A minibinder for a cupin from Acidobacteriota

A phenylalanine on a beta strand is the only aromatic side chain in this site on a cupin from Acidobacteriota. It shares the surface with valines, an alanine, a leucine and several polar or charged residues. The binder is a helical protein of 90 residues. Nothing here comes from a binding experiment: every structure and every outcome is computed.

Target sequence: MKHIKLIKDPIHDRNADDAKDKTVEQLYDGTFRRLVEVRLRNNAVLARHHADVPITVYCISGKGVFAAGSELDEFQELRPGTLLTLEAGIEHEVVADPEVHILVTKFKAN

Starting binder sequence: DDEEDERKLAPDGATLRETVERAARVAAVEAVFELEDQGVRELSEGHKQQAYERALEIAAEKVAQKGFRDSRRARELIPESVKRALKALQ

Here is the predicted structure of the unmutated complex.
């Protein structure tokens, strides 16, 4: 059995010329974590929601705002290299300005 | 008219209030970043006023891009939303 699961290969991973303003792609779903890739363009919004598990968010490229809390009153800029964490159950949204590409890791309970 | 503006949705389905709040947060981040990029590390009262005025400009354009350019109601909401967003960043 292989221990490494290659999810993205830099040689084969090209920027898709995707016409959609919002894409949400599950990259991996394992026993303890789930990886999701989100791409927002043209000032798109990933609307307010929450996860039942803690998450981290890493900004791969672009720019936007990650807002959190019941009134979305806590927020951080997203830019390449931004890394943040959020506890389970906290409402949040992402606004692109004008585009942002993030990796979300969801941490499952055992 | 204010009532019509309250019923109108942006292309992304957001209400006027949601649109203004989102624009204010983006504008606040951008205004503060511009000062930091100029080397400002601690905001004086003058810098806070500068950021406020800049954020008003940015928020107004963001709201306009979402279809509320001529909305009197949006213009009324923007100042308080920008003030709130800038305070939250401090």
């Amino acid at each position: 059995m292989k221990h490494i699961k290659l999810i993205k290969d830099p040689i084969h991973d090209r920027n898709a010329d995707d016409a959609k303003d919002k894409t949400v792609e599950q990259l991996y779903d394992g026993t303890f974590r789930r990886l999701v890739e989100v791409r927002l363009r043209n000032n798109a919004v990933l609307a307010r929601h929450h996860a039942d598990v803690p998450i981290t968010v890493y900004c791969i490229s672009g720019k936007g705002v990650f807002a959190a809390g019941s009134e979305l009153d806590e927020f951080q800029e997203l830019r390449p290299g931004t890394l943040l964490t959020l506890e389970a159950g906290i409402e949040h949204e992402v606004v692109a300005d004008p585009e942002v590409h993030i990796l979300v890791t969801k941490f499952k309970a055992n | 008219d204010d009532e019509e503006d309250e019923r109108k949705l942006a292309p992304d389905g957001a209400t006027l209030r949601e649109t203004v709040e989102r624009a204010a947060r983006v504008a606040a981040v951008e205004a503060v970043f511009e000062l930091e990029d100029q080397g400002v590390r601690e905001l004086s009262e003058g810098h806070k006023q500068q950021a406020y005025e800049r954020a008003l400009e940015i928020a107004a354009e963001k709201v306009a891009q979402k279809g509320f350019r001529d909305s009197r109601r949006a213009r009324e909401l923007i100042p308080e939303s920008v003030k709130r967003a800038l305070k939250a960043l401090q």

In the starting model, the binder's helix 2 lies across the target's strands, reaching V65, A67, F75, E77, E93 and V95. Helix 3 meets the target's loop residues N43 and D97, and helix 4 touches its F75. Each mutant below changes one binder residue in the incumbent, the best design so far, and is compared with it.

Mutant 1. How does A85→W rate for affinity: positive, negative or null? Result: negative, most likely. The binder's A85, on helix 4, only grazes the target's F75. Tryptophan rests against both F75 and D73, yet the extra contact does not help. Its large ring may be awkward to fit beside a charged loop residue.

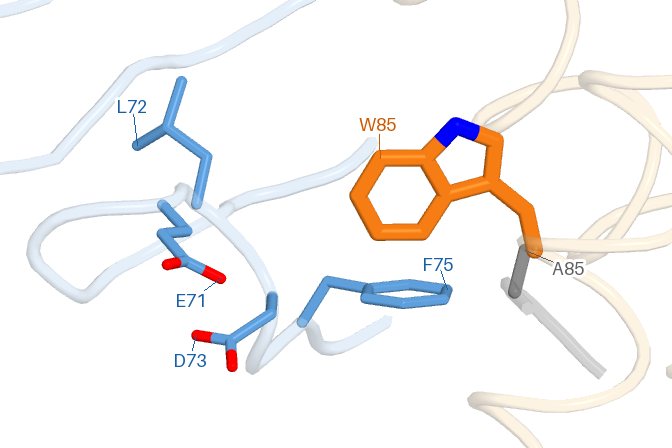
A85→W near the target's E71, L72, D73 and F75, with the old side chain gray, the new one orange and target residues blue. Dashes in these pictures mark polar contacts in a single prediction; the text counts only contacts that most of the models share.

Mutant 2. Could D12→K give the binder a tighter hold on the target? Result: no, a looser hold is predicted. D12 sits in a binder loop and just brushes the target's V45, while lysine finds no lasting partner on the target. So faint a contact does not readily explain the loss.

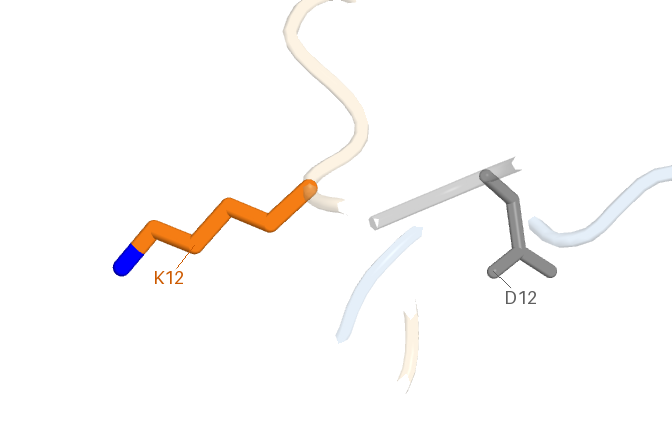
D12→K, with the old binder laid onto the new pose and no target residue near enough to draw.

Mutant 3. Is the V26→F mutant better, worse or the same as the incumbent at binding? Result: far worse, by prediction. The binder's V26, on helix 2, nestles against the target's V65, V95 and D97. With phenylalanine, the model cannot place the binder reliably. The ring is probably too large for this space.

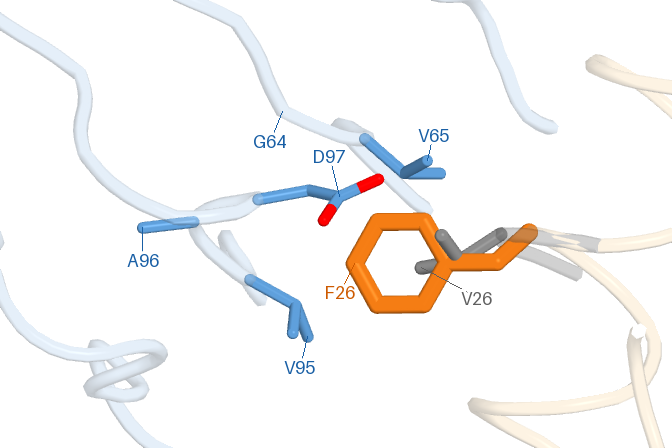
V26→F with the target's G64, V65, V95, A96 and D97.

Mutant 4. Would K62→I be expected to raise or lower binding? Result: lower it, most likely. The binder's K62, on helix 3, forms a salt bridge with the target's D97. Isoleucine, shorter and uncharged, keeps no consistent contact with the target, which suggests that the charge pair is useful.

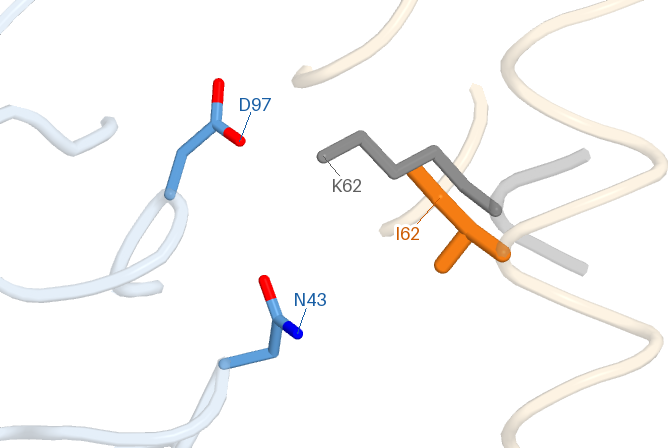
K62→I with the target's N43 and D97.

Mutant 5. Is V26→K positive, negative or null for affinity? Result: probably negative. Lysine still touches the target's V95 and D97 and adds a hydrogen bond to the A96 backbone, but leaves V65. The binder's R25 picks up V65 as its V29 lets go, and its K66 loses a hydrogen bond to the target's N43 backbone. A long, charged chain seems a poor substitute for compact hydrophobic packing.

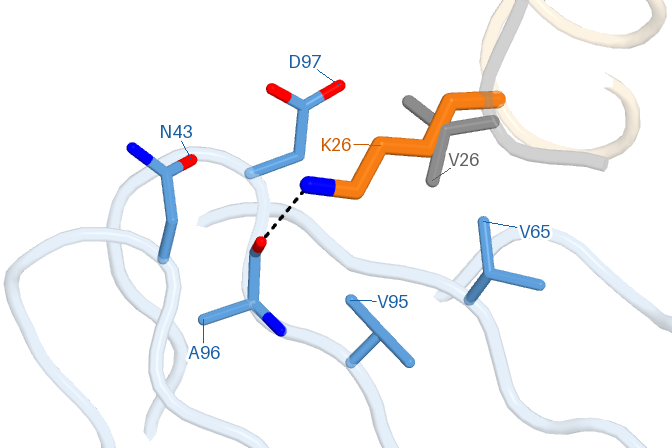
V26→K with the target's N43, V65, V95, A96 and D97.

Mutant 6. Might E30→R tighten the binder's grip? Result: yes, a much tighter grip is predicted. The binder's E30, on helix 2, pairs with the target's K63 but lies near the like charge of D97. Arginine gives up K63 and forms a salt bridge with D97. Turning that repulsion into attraction plausibly accounts for much of the gain. E30→R is carried forward into the incumbent.

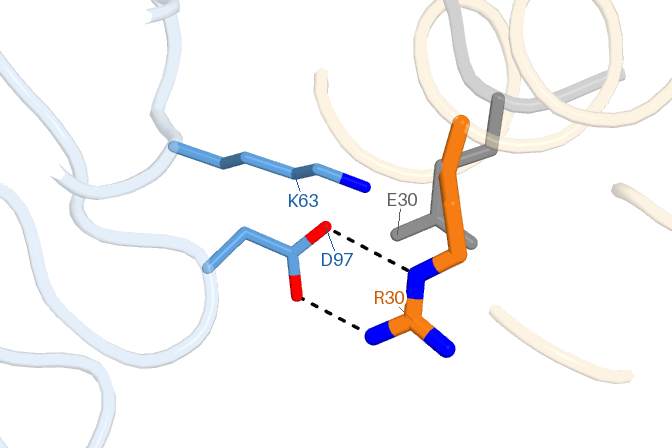
E30→R with the target's K63 and D97.

Mutant 7. Does R30→I bind better than the new incumbent, worse or the same? Result: far worse in the model. The salt bridge to the target's D97 disappears, and isoleucine only skims K63 and D97. The binder's K62 and Q65 also lose the hydrogen bonds they make to the target's N43 in the incumbent. Merely avoiding a negative charge here appears insufficient.

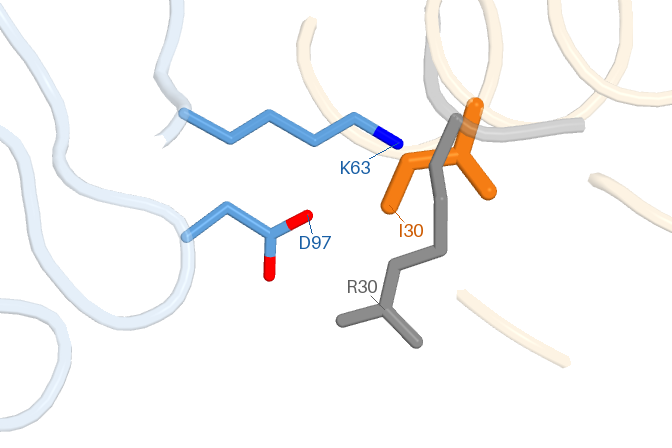
R30→I with the target's K63 and D97.

Mutant 8. Should we expect R30→F to raise or lower binding? Result: a large drop is expected. Phenylalanine lies against the target's K63, E77 and D97 but cannot form arginine's salt bridge, and the binder's K62 and Q65 again lose their bonds to N43. Among these charged residues, nonpolar bulk seems unable to replace a charge pair.

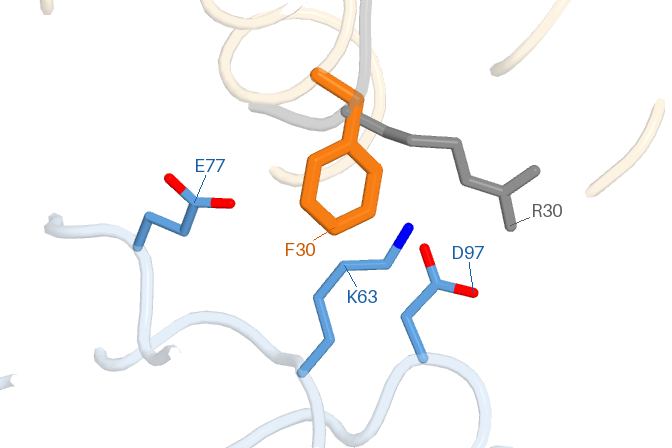
R30→F with the target's K63, E77 and D97.

Mutant 9. How would you rate R22→N for affinity: positive, negative or null? Result: likely negative. The binder's R22, on helix 2, stretches over the target's V45, E93 and V95 and forms a salt bridge with E93. Asparagine hydrogen-bonds to E93 and touches V95 but misses V45. The binder's K66 gains contact with N43, yet the shorter side chain at 22 may leave too much surface uncovered.

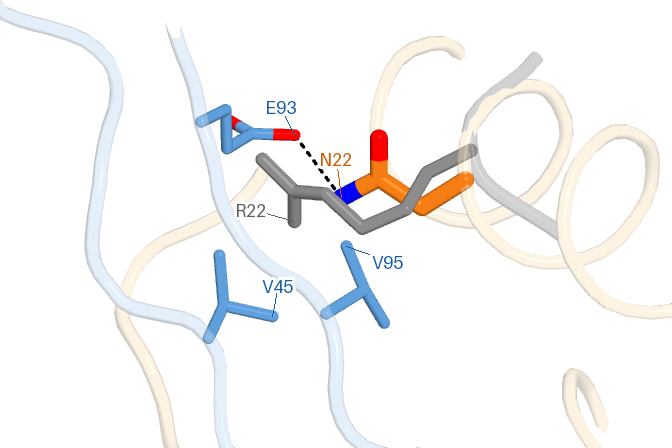
R22→N with the target's V45, E93 and V95.

Mutant 10. Can R30→K give a tighter hold? Result: no, the computed hold is looser. Lysine keeps the salt bridge with the target's D97, and the binder's R25 gains contact with A67, so the contacts do not explain the decline. Arginine's longer reach and broad, flat charged group may engage aspartate better.

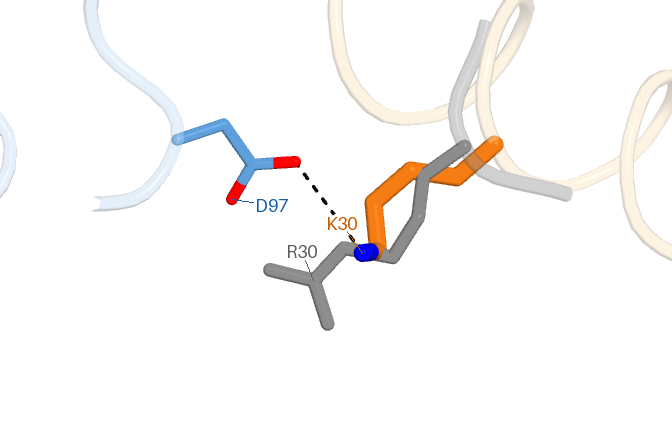
R30→K with the target's D97.

Mutant 11. Is A88→I better, worse or the same for binding? Result: about the same, by prediction. The binder's A88, on helix 4, already rests on the target's F75. Isoleucine keeps that contact and extends to D73, an acidic residue that presumably offers little to a hydrocarbon side chain. Alanine stays.

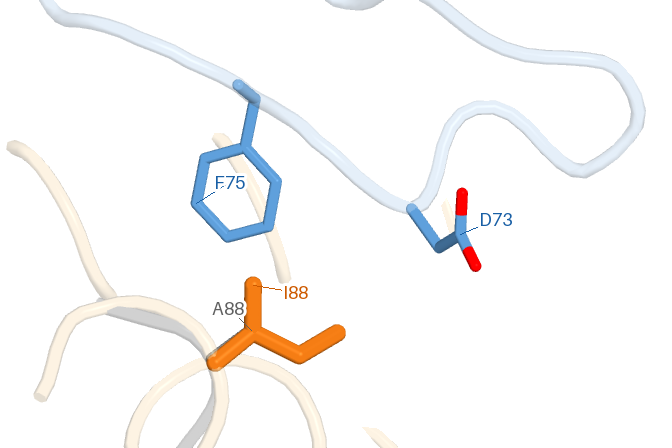
A88→I with the target's D73 and F75.

Mutant 12. Relative to the incumbent, would F33→R raise or lower binding? Result: raise it, most likely. The binder's F33, on helix 2, touches the target's R79 in the starting model but leans on E77 in the incumbent. Arginine contacts both and forms a salt bridge with E77, which apparently outweighs the nearby like charge of R79. F33→R joins E30→R in the incumbent.

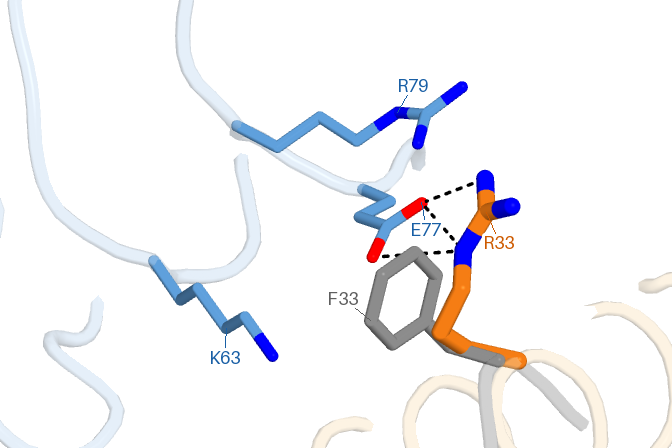
F33→R with the target's K63, E77 and R79.

Mutant 13. For affinity, is A85→V positive, negative or null? Result: null, most likely. Valine turns alanine's glancing touch on the target's F75 into fuller contact, while the binder's R25 slips off the target's L72. This position seems to tolerate a modest increase in size, unlike the jump to tryptophan, without rewarding it. Alanine is kept.

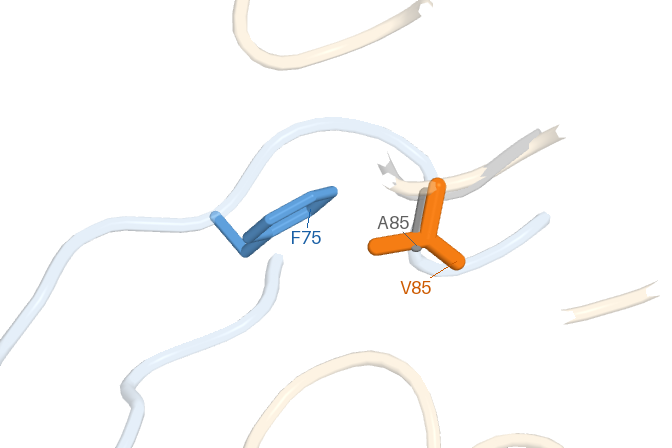
A85→V with the target's F75.

Mutant 14. With R33 now in place, could A88→I tighten the hold? Result: no, the predicted hold stays similar. As before, isoleucine adds the target's D73 to alanine's contact with F75. The repeat supports the inference that extra bulk here earns little, and the incumbent stands.

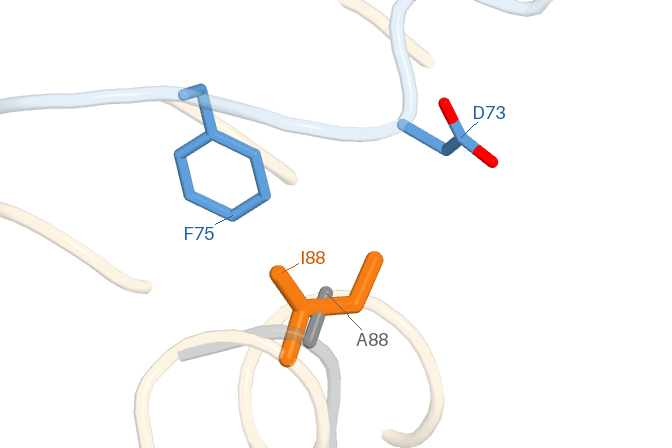
A88→I in the R33 binder, with the target's D73 and F75.

Mutant 15. Would the V26→I mutant bind better, worse or the same? Result: about the same in the model. Isoleucine keeps the target's V95 and D97 but loses V65. Elsewhere, the binder's R25 trades packing against L72 for a hydrogen bond to its backbone, and A85 settles on F75. The binder's R33 loses its packing against E77, and Q65 its bond to N43. A slightly larger branched residue seems to fit where phenylalanine and lysine do not, but valine remains.

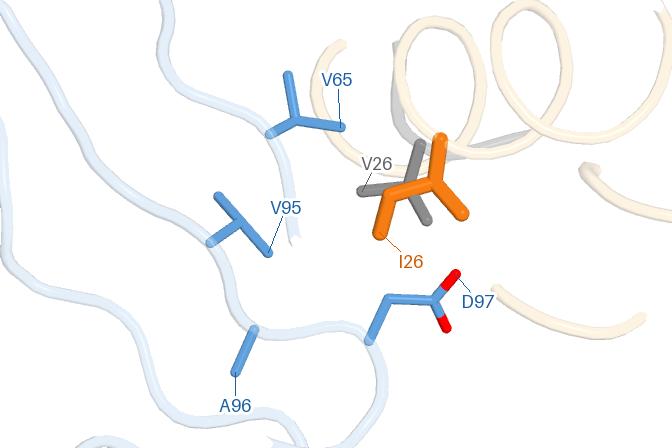
V26→I with the target's V65, V95, A96 and D97.

Mutant 16. Is R22→M expected to raise or lower binding? Result: neither; it would likely leave binding about unchanged. Methionine covers the target's V45, E93 and V95 as arginine does, without the salt bridge, and the binder's K66 gains contact with N43. Taken with the asparagine mutant, this suggests that length and packing matter more than charge here. Arginine is retained.

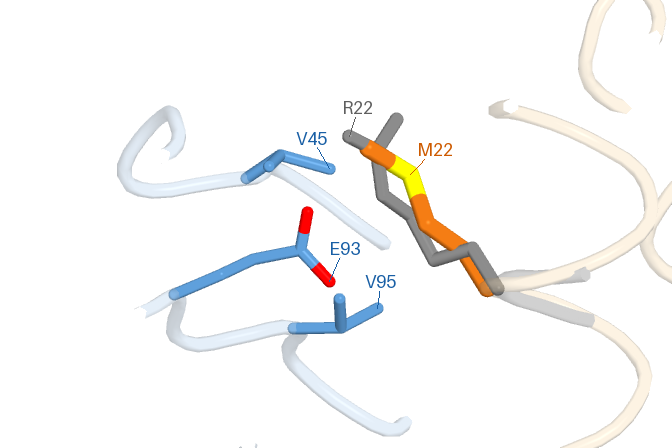
R22→M with the target's V45, E93 and V95.

Mutant 17. Does R25→L count as positive, negative or null for affinity? Result: the prediction is negative. The binder's R25, on helix 2, runs along the target's A67, L72 and F75 and forms a salt bridge with E93. Leucine keeps only F75. Reach and charge go together, so either could explain the loss.

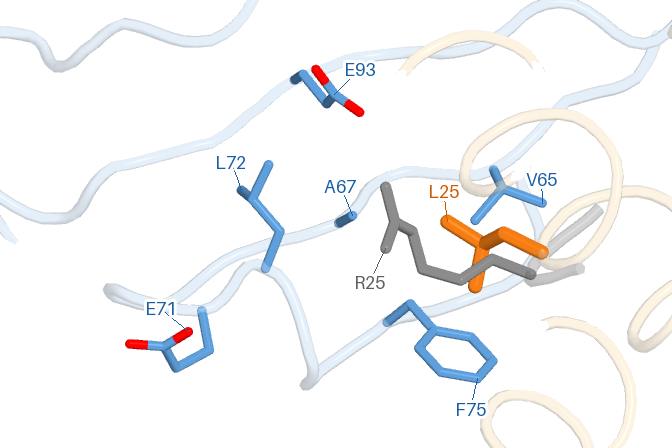
R25→L with the target's V65, A67, E71, L72, F75 and E93.

Mutant 18. Could K62→E strengthen the binder's hold? Result: no, a weaker hold is predicted. Lysine's hydrogen bond to the target's N43 and salt bridge with D97 give way to a negative charge near D97. The binder's R33 shifts from E77 and R79 toward the target's K63, its V26 leaves V65, and its R25 gains a bond to the L72 backbone. As with isoleucine, losing the D97 pairing is a likely cause, here with added repulsion.

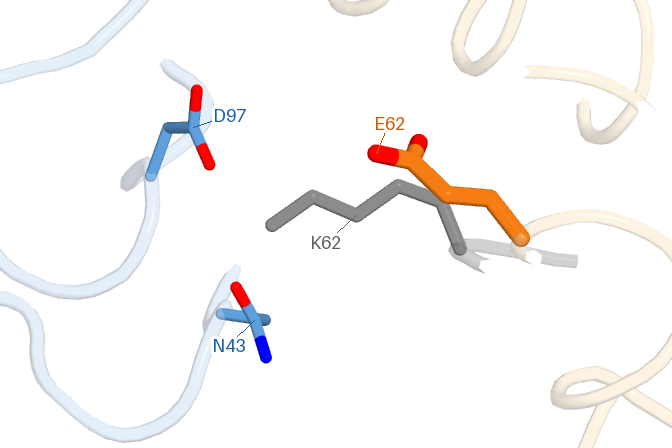
K62→E with the target's N43 and D97.

The best design overall is mutant 12, carrying E30→R + F33→R. It is predicted to bind far better than the start, and its interface is modelled with confidence.

Final binder sequence: DDEEDERKLAPDGATLRETVERAARVAAVRAVRELEDQGVRELSEGHKQQAYERALEIAAEKVAQKGFRDSRRARELIPESVKRALKALQ

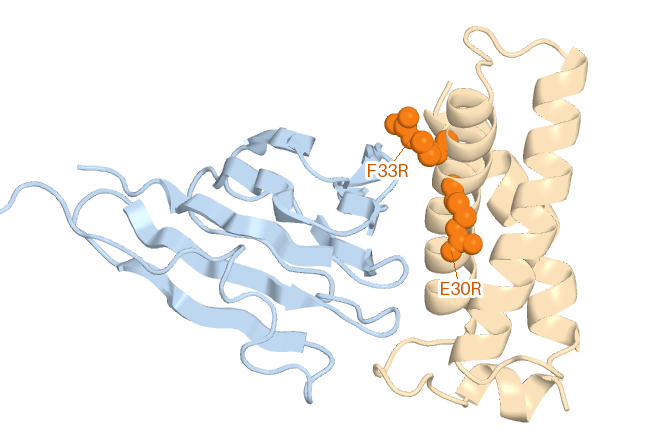
The whole final complex, with the target pale blue, the binder pale orange and the side chains that differ from the start as orange spheres.

What does this target want from a binder? The predictions favor compact hydrophobic packing surrounded by long, positively charged side chains. The target's D97 is best served by arginine at binder position 30, where even lysine falls short, and by lysine at 62. Arginine at 33 pairs with the target's E77, and arginine at 25 reaches E93 while covering A67, L72 and F75. Position 22 favors a long chain, arginine or methionine, across the target's V45 and V95.

At the center, the predictions favor valine or isoleucine at binder position 26, against the target's V95. The binder's V29 and L89 touch the target's F75, and its Q65 and K66 hydrogen-bond to N43, though none of these is varied. Alanine suffices at 85 and 88. The models argue against phenylalanine or lysine at 26, acidic or nonpolar residues at 30 and 62, asparagine at 22, leucine at 25, tryptophan at 85 and lysine at 12.